An arginine near the N-terminus of this bacterial nitroreductase stood out as a charged landmark at one edge of a largely hydrophobic site. Beside it ran an exposed β-strand, and beyond that a helix lined with alanines and leucines. Every structure here was modelled, and each effect on binding came from a calculation, with no experiment behind it.

The target: MGPQSRADLARALAPLAAHQPDPGKAARVLSKLTAPPLTILVLSVPIPGHKVPEWEQQLSAGAVCMNLEHAANALGYTASWITDWYSYDPEALALYEVRAGERVAGFIHIGTLAEPPLERPRPDVAALTTWRD

The starting 69-residue minibinder: SSFISLEELKRALEQYQEKLRKAKDDDDDDDAEVYEAIIKLLRILIDAMENSNDNDDDDDDDLFVILRV

Modelled complex:
Amino acid sequence: MGPQSRADLARALAPLAAHQPDPGKAARVLSKLTAPPLTILVLSVPIPGHKVPEWEQQLSAGAVCMNLEHAANALGYTASWITDWYSYDPEALALYEVRAGERVAGFIHIGTLAEPPLERPRPDVAALTTWRD
Amino acid sequence: SSFISLEELKRALEQYQEKLRKAKDDDDDDDAEVYEAIIKLLRILIDAMENSNDNDDDDDDDLFVILRV
């Protein structure tokens, strides 16, 4: 069984960070895994021998990542599409139970705004200035 | 600090399914595409929360989901 929570994932990845070329940086980037309340790991699972070439199937996995970001934003959440050393490291991939032929397309981190962004007054296009009137 | 509850996700799914139906009835392809993406995310979230019912704490703010595409 792979990790069931972001805390379990970060805990399992921490020993692997020590083996990266810059262990301090590798460890620091793991804090991003625990900041938002939800992370979706998107795996590209190309069908071997399919009429559609493998790289085009992988591009479609990227489109899924983008669509998940847009959907999260439409629901009022924040979203980030992140990759890092743990998207490629073979020992990390084993933790996510990545199978032969599968690849990480990205980690989609979804969270909430602590408070809404302050709406800035726009430079006036004439109609926009009148909105304050 | 909680994420949306399972009940709220299911209610949102019903609301967006209705929005999708209306967008299709109005031939609004751009809105329909947006609503389909939202419904897909809601189904992922609902499935993840229902499968995490083996989770023995109520920290719904710590969800990790693997999506194979």

The binder paired its C-terminal strand with the target's strand from Thr39 to Val45 and laid its second helix against the target's Ala71 to Leu75. An acidic loop approached that arginine, Arg6. A script chose the substitutions, and each step was compared with the parent, the best design up to then.

The first step put glutamate in place of the binder's Asp62, which had a salt bridge to the target's Arg6, and asparagine in place of Ile66, which rested on the target's Leu41, Leu43 and Tyr96. Predicted binding was far weaker, and the complex could not be modelled reliably. A polar amide plausibly suited that greasy patch poorly, though neither substitution was tried alone.

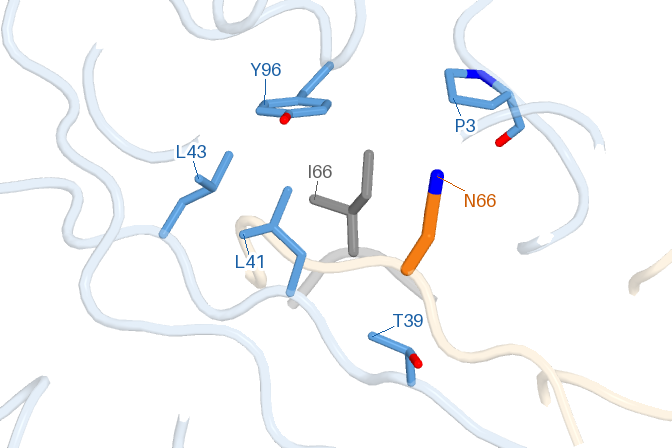
Asparagine (orange) in place of Ile66 (gray), overlaid on the parent's pose, with target residues in blue, including Leu41, Leu43 and Tyr96. Only one of the repeated predictions is pictured each time, with dashes for its possible hydrogen bonds; the discussion ignores those that don't recur across predictions.

Next came tryptophan in place of Phe64, whose ring lay among the target's Pro3, Ser5, Leu9, Thr39, Leu41 and Phe107. Predicted affinity held about level, and the parent stayed. The indole kept most of those neighbours, lost Phe107, reached Arg6 and hydrogen-bonded to Pro3's backbone. The pocket apparently accepted a larger aromatic without rewarding it.

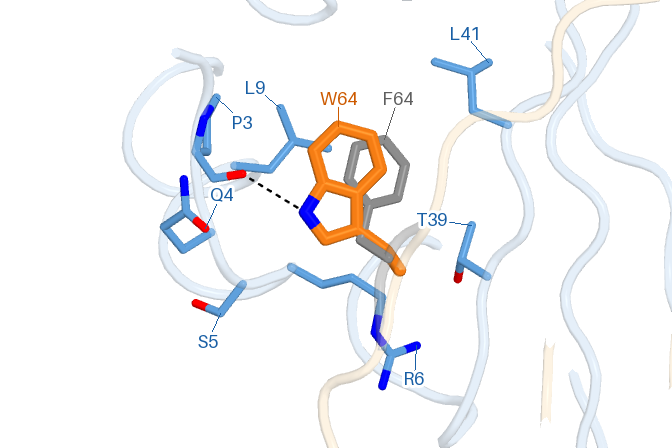
Tryptophan in place of Phe64, near the target's Pro3, Arg6, Leu9 and Leu41.

Step three combined alanine in place of that same Phe64 with phenylalanine in place of Leu67, whose backbone paired with the target's Leu41 and Leu43. Computed binding went down, and no dependable pose emerged. Emptying the pocket was a likely cost, but the new ring could also have contributed.

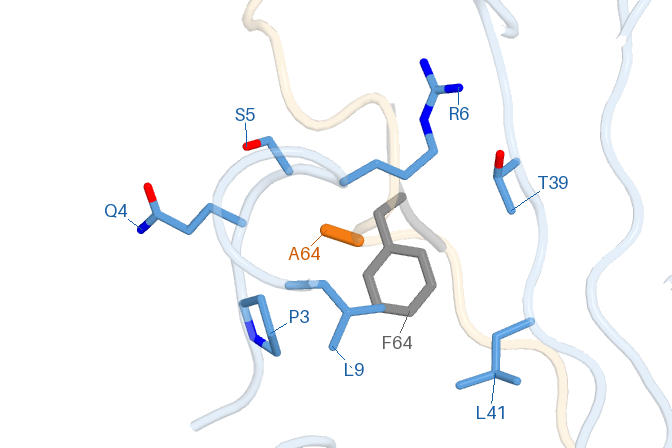
Alanine in place of Phe64, with the target's Leu9, Thr39 and Leu41.

Phenylalanine in place of Leu63 altered a residue that touched the target's Leu38 and made backbone hydrogen bonds to Pro37 and Thr39. Predicted affinity rose, making this the parent. The ring kept the same partners, while the binder's Phe3 and Glu8 gained hydrogen bonds to the target's Tyr77 and some helix contacts were shed or rearranged. The benefit may have come from how the whole binder settled.

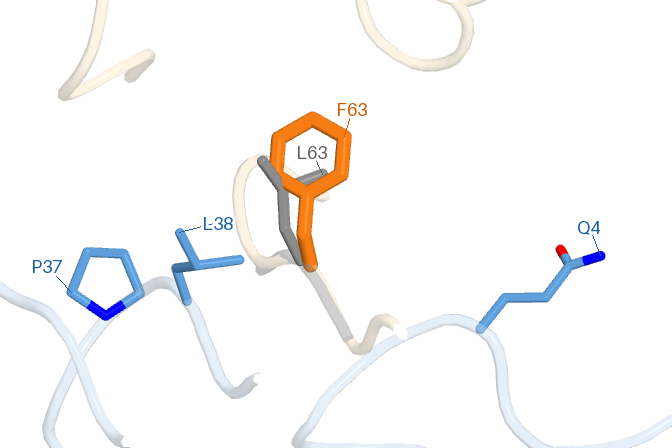
Phenylalanine in place of Leu63, beside the target's Pro37 and Leu38.

Step five tried leucine in place of Phe64, in the pocket by the target's Leu9 and Leu41. Computed binding dropped sharply. Leucine reached only Thr39, the binder shifted, and the recent hydrogen bonds to Tyr77 vanished. Hydrophobicity alone seemed insufficient here without the reach and flat face of a ring.

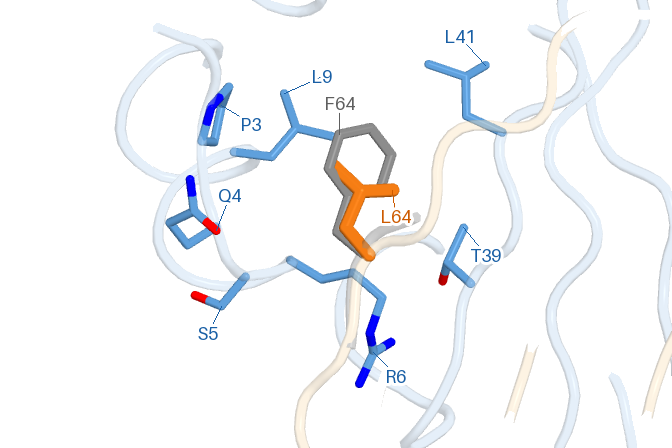
Leucine in place of Phe64, with the target's Pro3, Leu9, Thr39 and Leu41.

On the binder's second helix came phenylalanine in place of Val34, which touched the target's Asn67, and isoleucine in place of Lys40, which had no lasting partner. The pair was predicted to boost binding, and both were carried forward. Phe34 lay on the target's Ala74, the new isoleucine grazed Leu68, and the binder's Ala37 met Asn67. More nonpolar cover probably suited this alanine-rich surface, although the credit could not be divided.

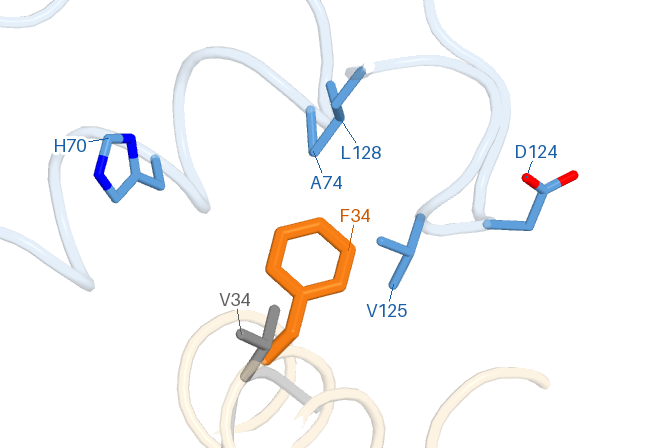
Phenylalanine in place of Val34, with the old binder overlaid on the new pose, near the target's His70 and Ala74.

Glycine in place of the binder's Phe3 removed a ring from the target's Pro37, Leu38, Tyr77 and Ile110. Predicted binding was weaker. Glycine merely brushed Thr112, and the binder's Ile4 traded its hydrogen bond to Tyr77 for packing. Uncovering that hydrophobic patch likely cost something in this parent.

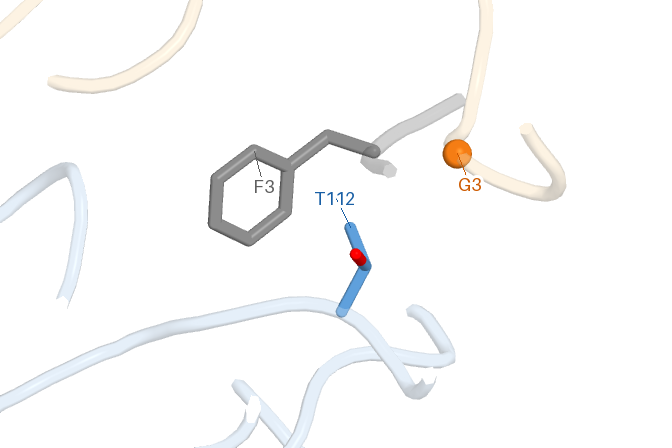
Glycine in place of Phe3, with the old binder overlaid on the new pose, near the target's Thr112.

Step eight placed lysine in place of the binder's Ala37, which sat against the target's Asn67. Predicted affinity fell steeply. Lysine still touched Asn67, so the contacts did not explain the loss. A long, charged side chain may have been hard to accommodate between the helices.

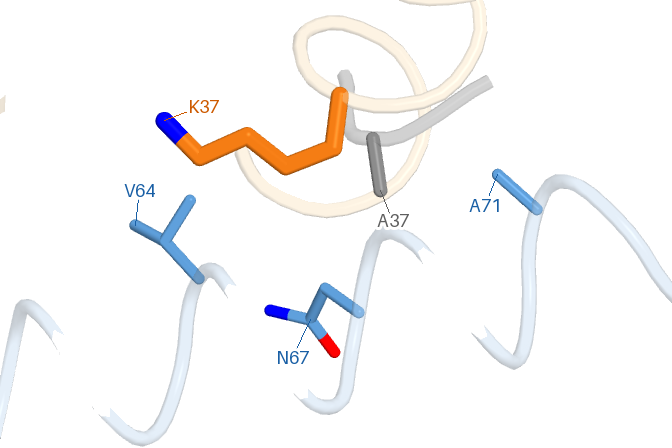
Lysine in place of Ala37, near the target's Val64, Asn67 and Ala71.

Proline in place of Asp62, the salt-bridge partner of the target's Arg6, then arrived with leucine in place of Phe64, the ring over Leu9 and Leu41. Computed binding went down. Proline touched Arg6 and Pro37 without the polar bonds, and leucine reached only Arg6 and Thr39. Given step five, the underfilled pocket was a reasonable suspect.

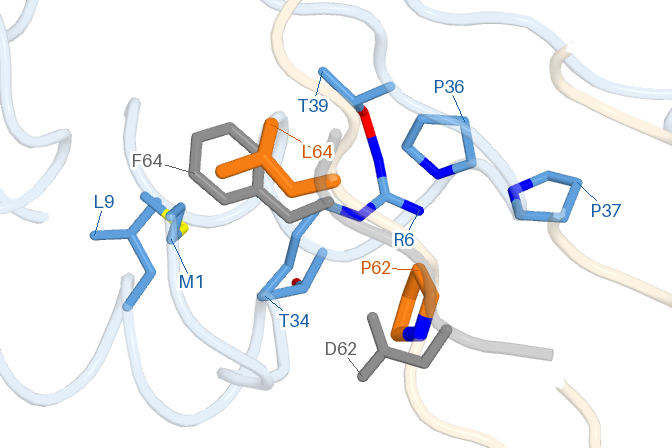
Leucine in place of Phe64 and proline in place of Asp62, near the target's Arg6, Leu9, Pro37 and Thr39.

Step ten paired glycine in place of Phe3, by the target's Pro37 and Tyr77, with proline in place of Asp62, by Arg6. Predicted binding was essentially unchanged, and the parent was retained. Both new residues were almost out of contact, while the binder's Asp61 reached the target's Ser5. Since the glycine alone had been unfavorable, proline seemed to offset it, perhaps by restraining the loop.

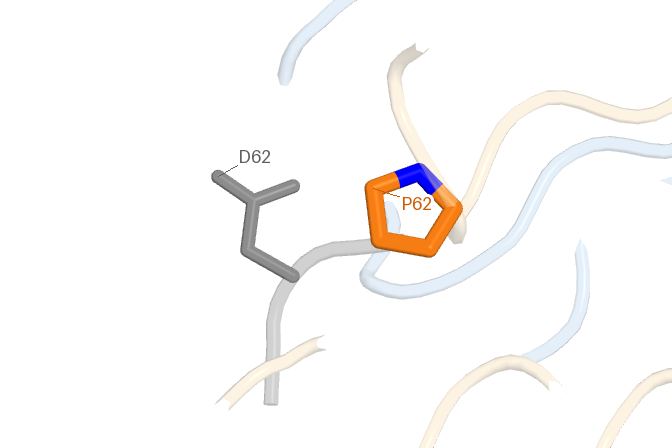
Proline in place of Asp62, with the old binder overlaid on the new pose and no target residue near enough to draw.

Alanine in place of Val65 trimmed a strand residue whose backbone bonded to the target's Thr39 and Leu41. Predicted binding was stronger, and the variant became the parent. Those bonds persisted, the binder's Ser2 and Asp61 reached the target's Pro37, and Asp61's backbone bonded to Arg6. A smaller side chain may have let the neighbouring loop sit closer.

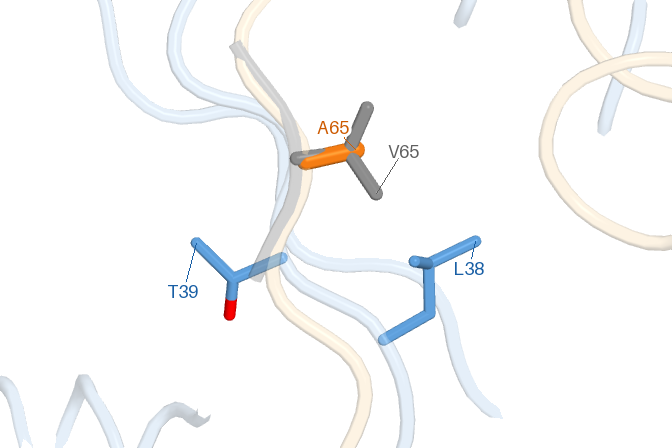
Alanine in place of Val65, beside the target's Leu38 and Thr39.

Step twelve introduced alanine in place of the binder's Ile38, which lay on the target's Ala71 and Leu75, and alanine in place of Asp61, which met Arg6 and Pro37. Computed binding hardly moved, and neither was kept. The alanines only skimmed Ala71 and Pro37, but the binder's Phe34 and Ala37 found the target's Ala71 and Leu68, respectively, possibly compensating.

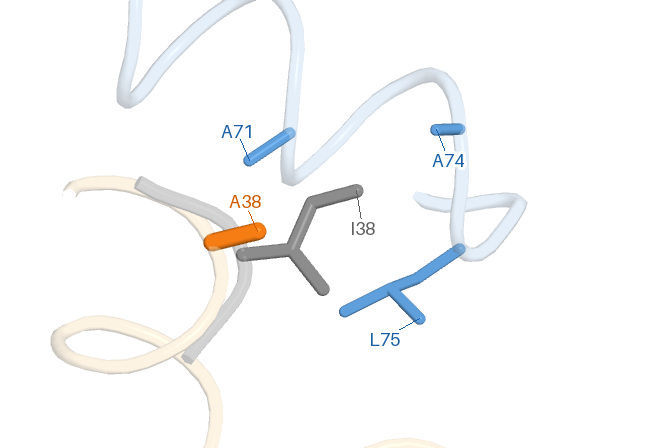
Alanine in place of Ile38, facing the target's Ala71, Ala74 and Leu75.

Alanine in place of Asp61, next to the target's Arg6 and Pro37, was then tried alone. It was predicted to diminish binding. The backbone bond to Arg6 survived, but this residue and the binder's Ser2 both left Pro37. Losing negative charge near the arginine may have mattered, a cost the previous step's helix repacking could have masked.

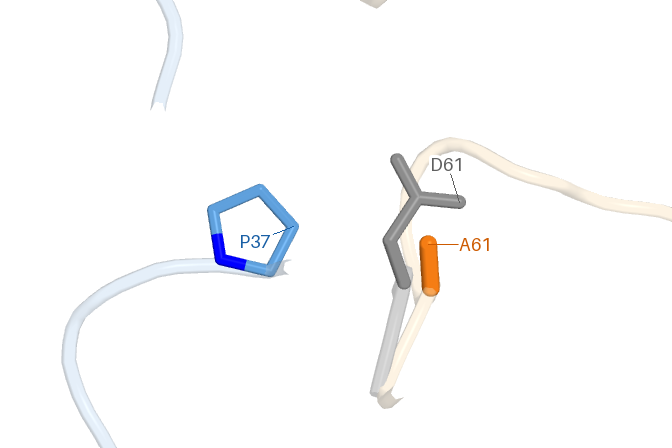
Alanine in place of Asp61, near the target's Pro37.

Step fourteen put proline in place of Ser2, which touched the target's Pro37 and hydrogen-bonded to Glu115, and leucine in place of the pocket residue Phe64. Predicted affinity fell. Proline kept Pro37 but lost Glu115, while leucine fell short of the target's Arg6 and Leu41. This fitted the earlier leucine variants, though proline's share was unknown.

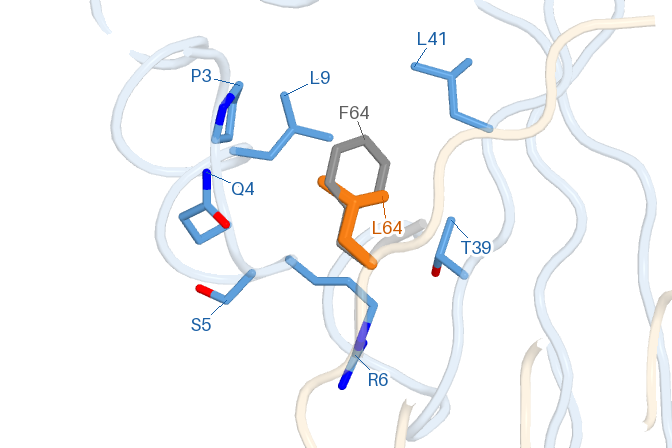
Leucine in place of Phe64, among the target's Pro3, Ser5, Leu9 and Thr39.

Alanine in place of Asp61 and proline in place of Asp62 together changed both acids facing the target's Arg6. Predicted binding weakened. Alanine touched the target's Pro3, and proline touched Arg6 and Thr34, with no salt bridge from either. The arginine probably needed an acidic partner at one of these positions.

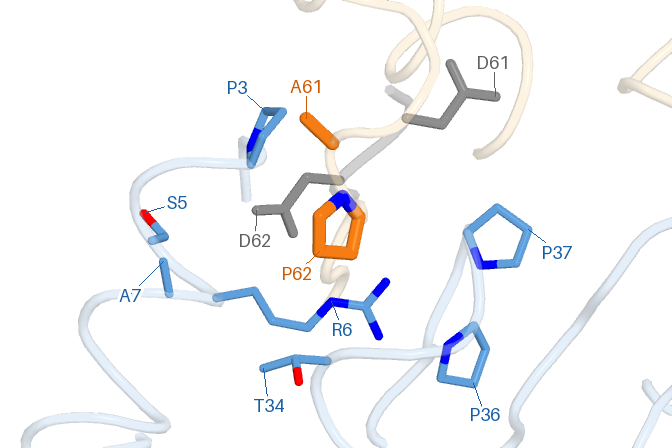
Alanine in place of Asp61 and proline in place of Asp62, near the target's Pro3, Arg6 and Thr34.

Phenylalanine in place of Ile44 enlarged a helix residue that rested on the target's Ile40. Computed binding went down by a wide margin. The ring added the target's Leu38, but the binder's Phe3 lost that same residue, and Ser2 and Phe34 lost Pro37 and Ala74. The extra bulk seemed to pry other contacts loose.

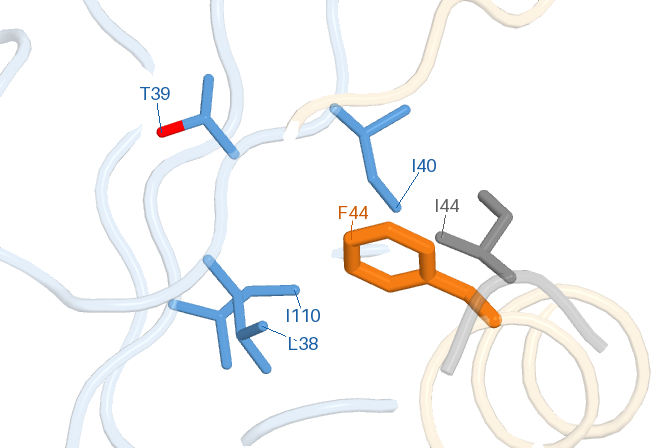
Phenylalanine in place of Ile44, by the target's Leu38, Ile40 and Ile110.

Step seventeen joined proline in place of Ser2, by the target's Pro37 and Glu115, with proline in place of Asp62, by Arg6. Predicted affinity rose, and both were kept. Pro2 rested on Pro37, while Pro62 had no persistent contact. The binder's Asp61 now touched Ser5, bonded to Arg6's backbone and formed a salt bridge with it. The prolines may have stiffened their loops while the neighbouring aspartate served the arginine, but neither was tested alone.

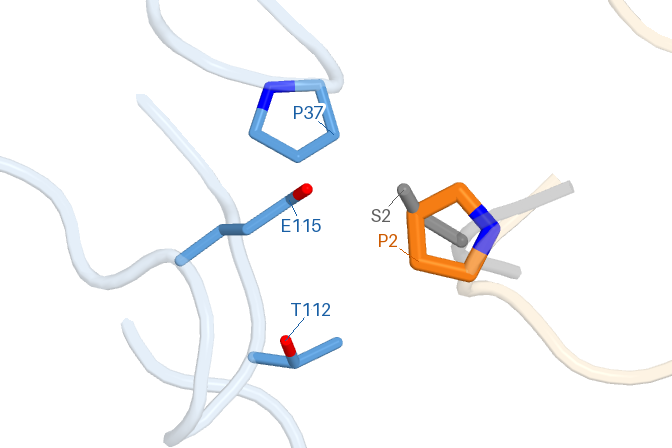
Proline in place of Ser2, near the target's Pro37, Thr112 and Glu115.

That design was the best overall, with a confidently modelled interface and far stronger predicted binding than the start. It carried the new residues Pro2, Phe34, Ile40, Pro62, Phe63 and Ala65.

Its sequence: SPFISLEELKRALEQYQEKLRKAKDDDDDDDAEFYEAIIILLRILIDAMENSNDNDDDDDDPFFAILRV

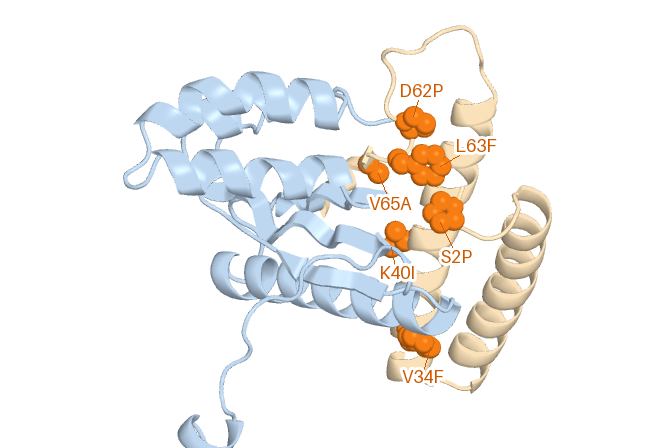
The final complex, with the target pale blue, the binder pale orange and side chains differing from the start as orange spheres.

For this target, the predictions favored a binder strand pairing with the target's Thr39 to Val45, with phenylalanine at binder position 63, a large aromatic at 64 over the target's Leu9 and Leu41, a small residue at 65 and, less certainly, a hydrophobe at 66. They favored an aspartate at 61 or 62 for Arg6, and prolines at 2 and 62 together when Asp61 remained.

The target's Ala71 to Leu75 suited nonpolar cover from binder positions 34, 38, 41 and 42, although Ile38 was dispensable in one combination. A ring at binder position 3 helped cover the target's Pro37, Leu38 and Tyr77. The changes to avoid, by these predictions, were shrinking the binder's Phe64, removing both acids beside the arginine, putting lysine at 37 and crowding position 44 with a ring.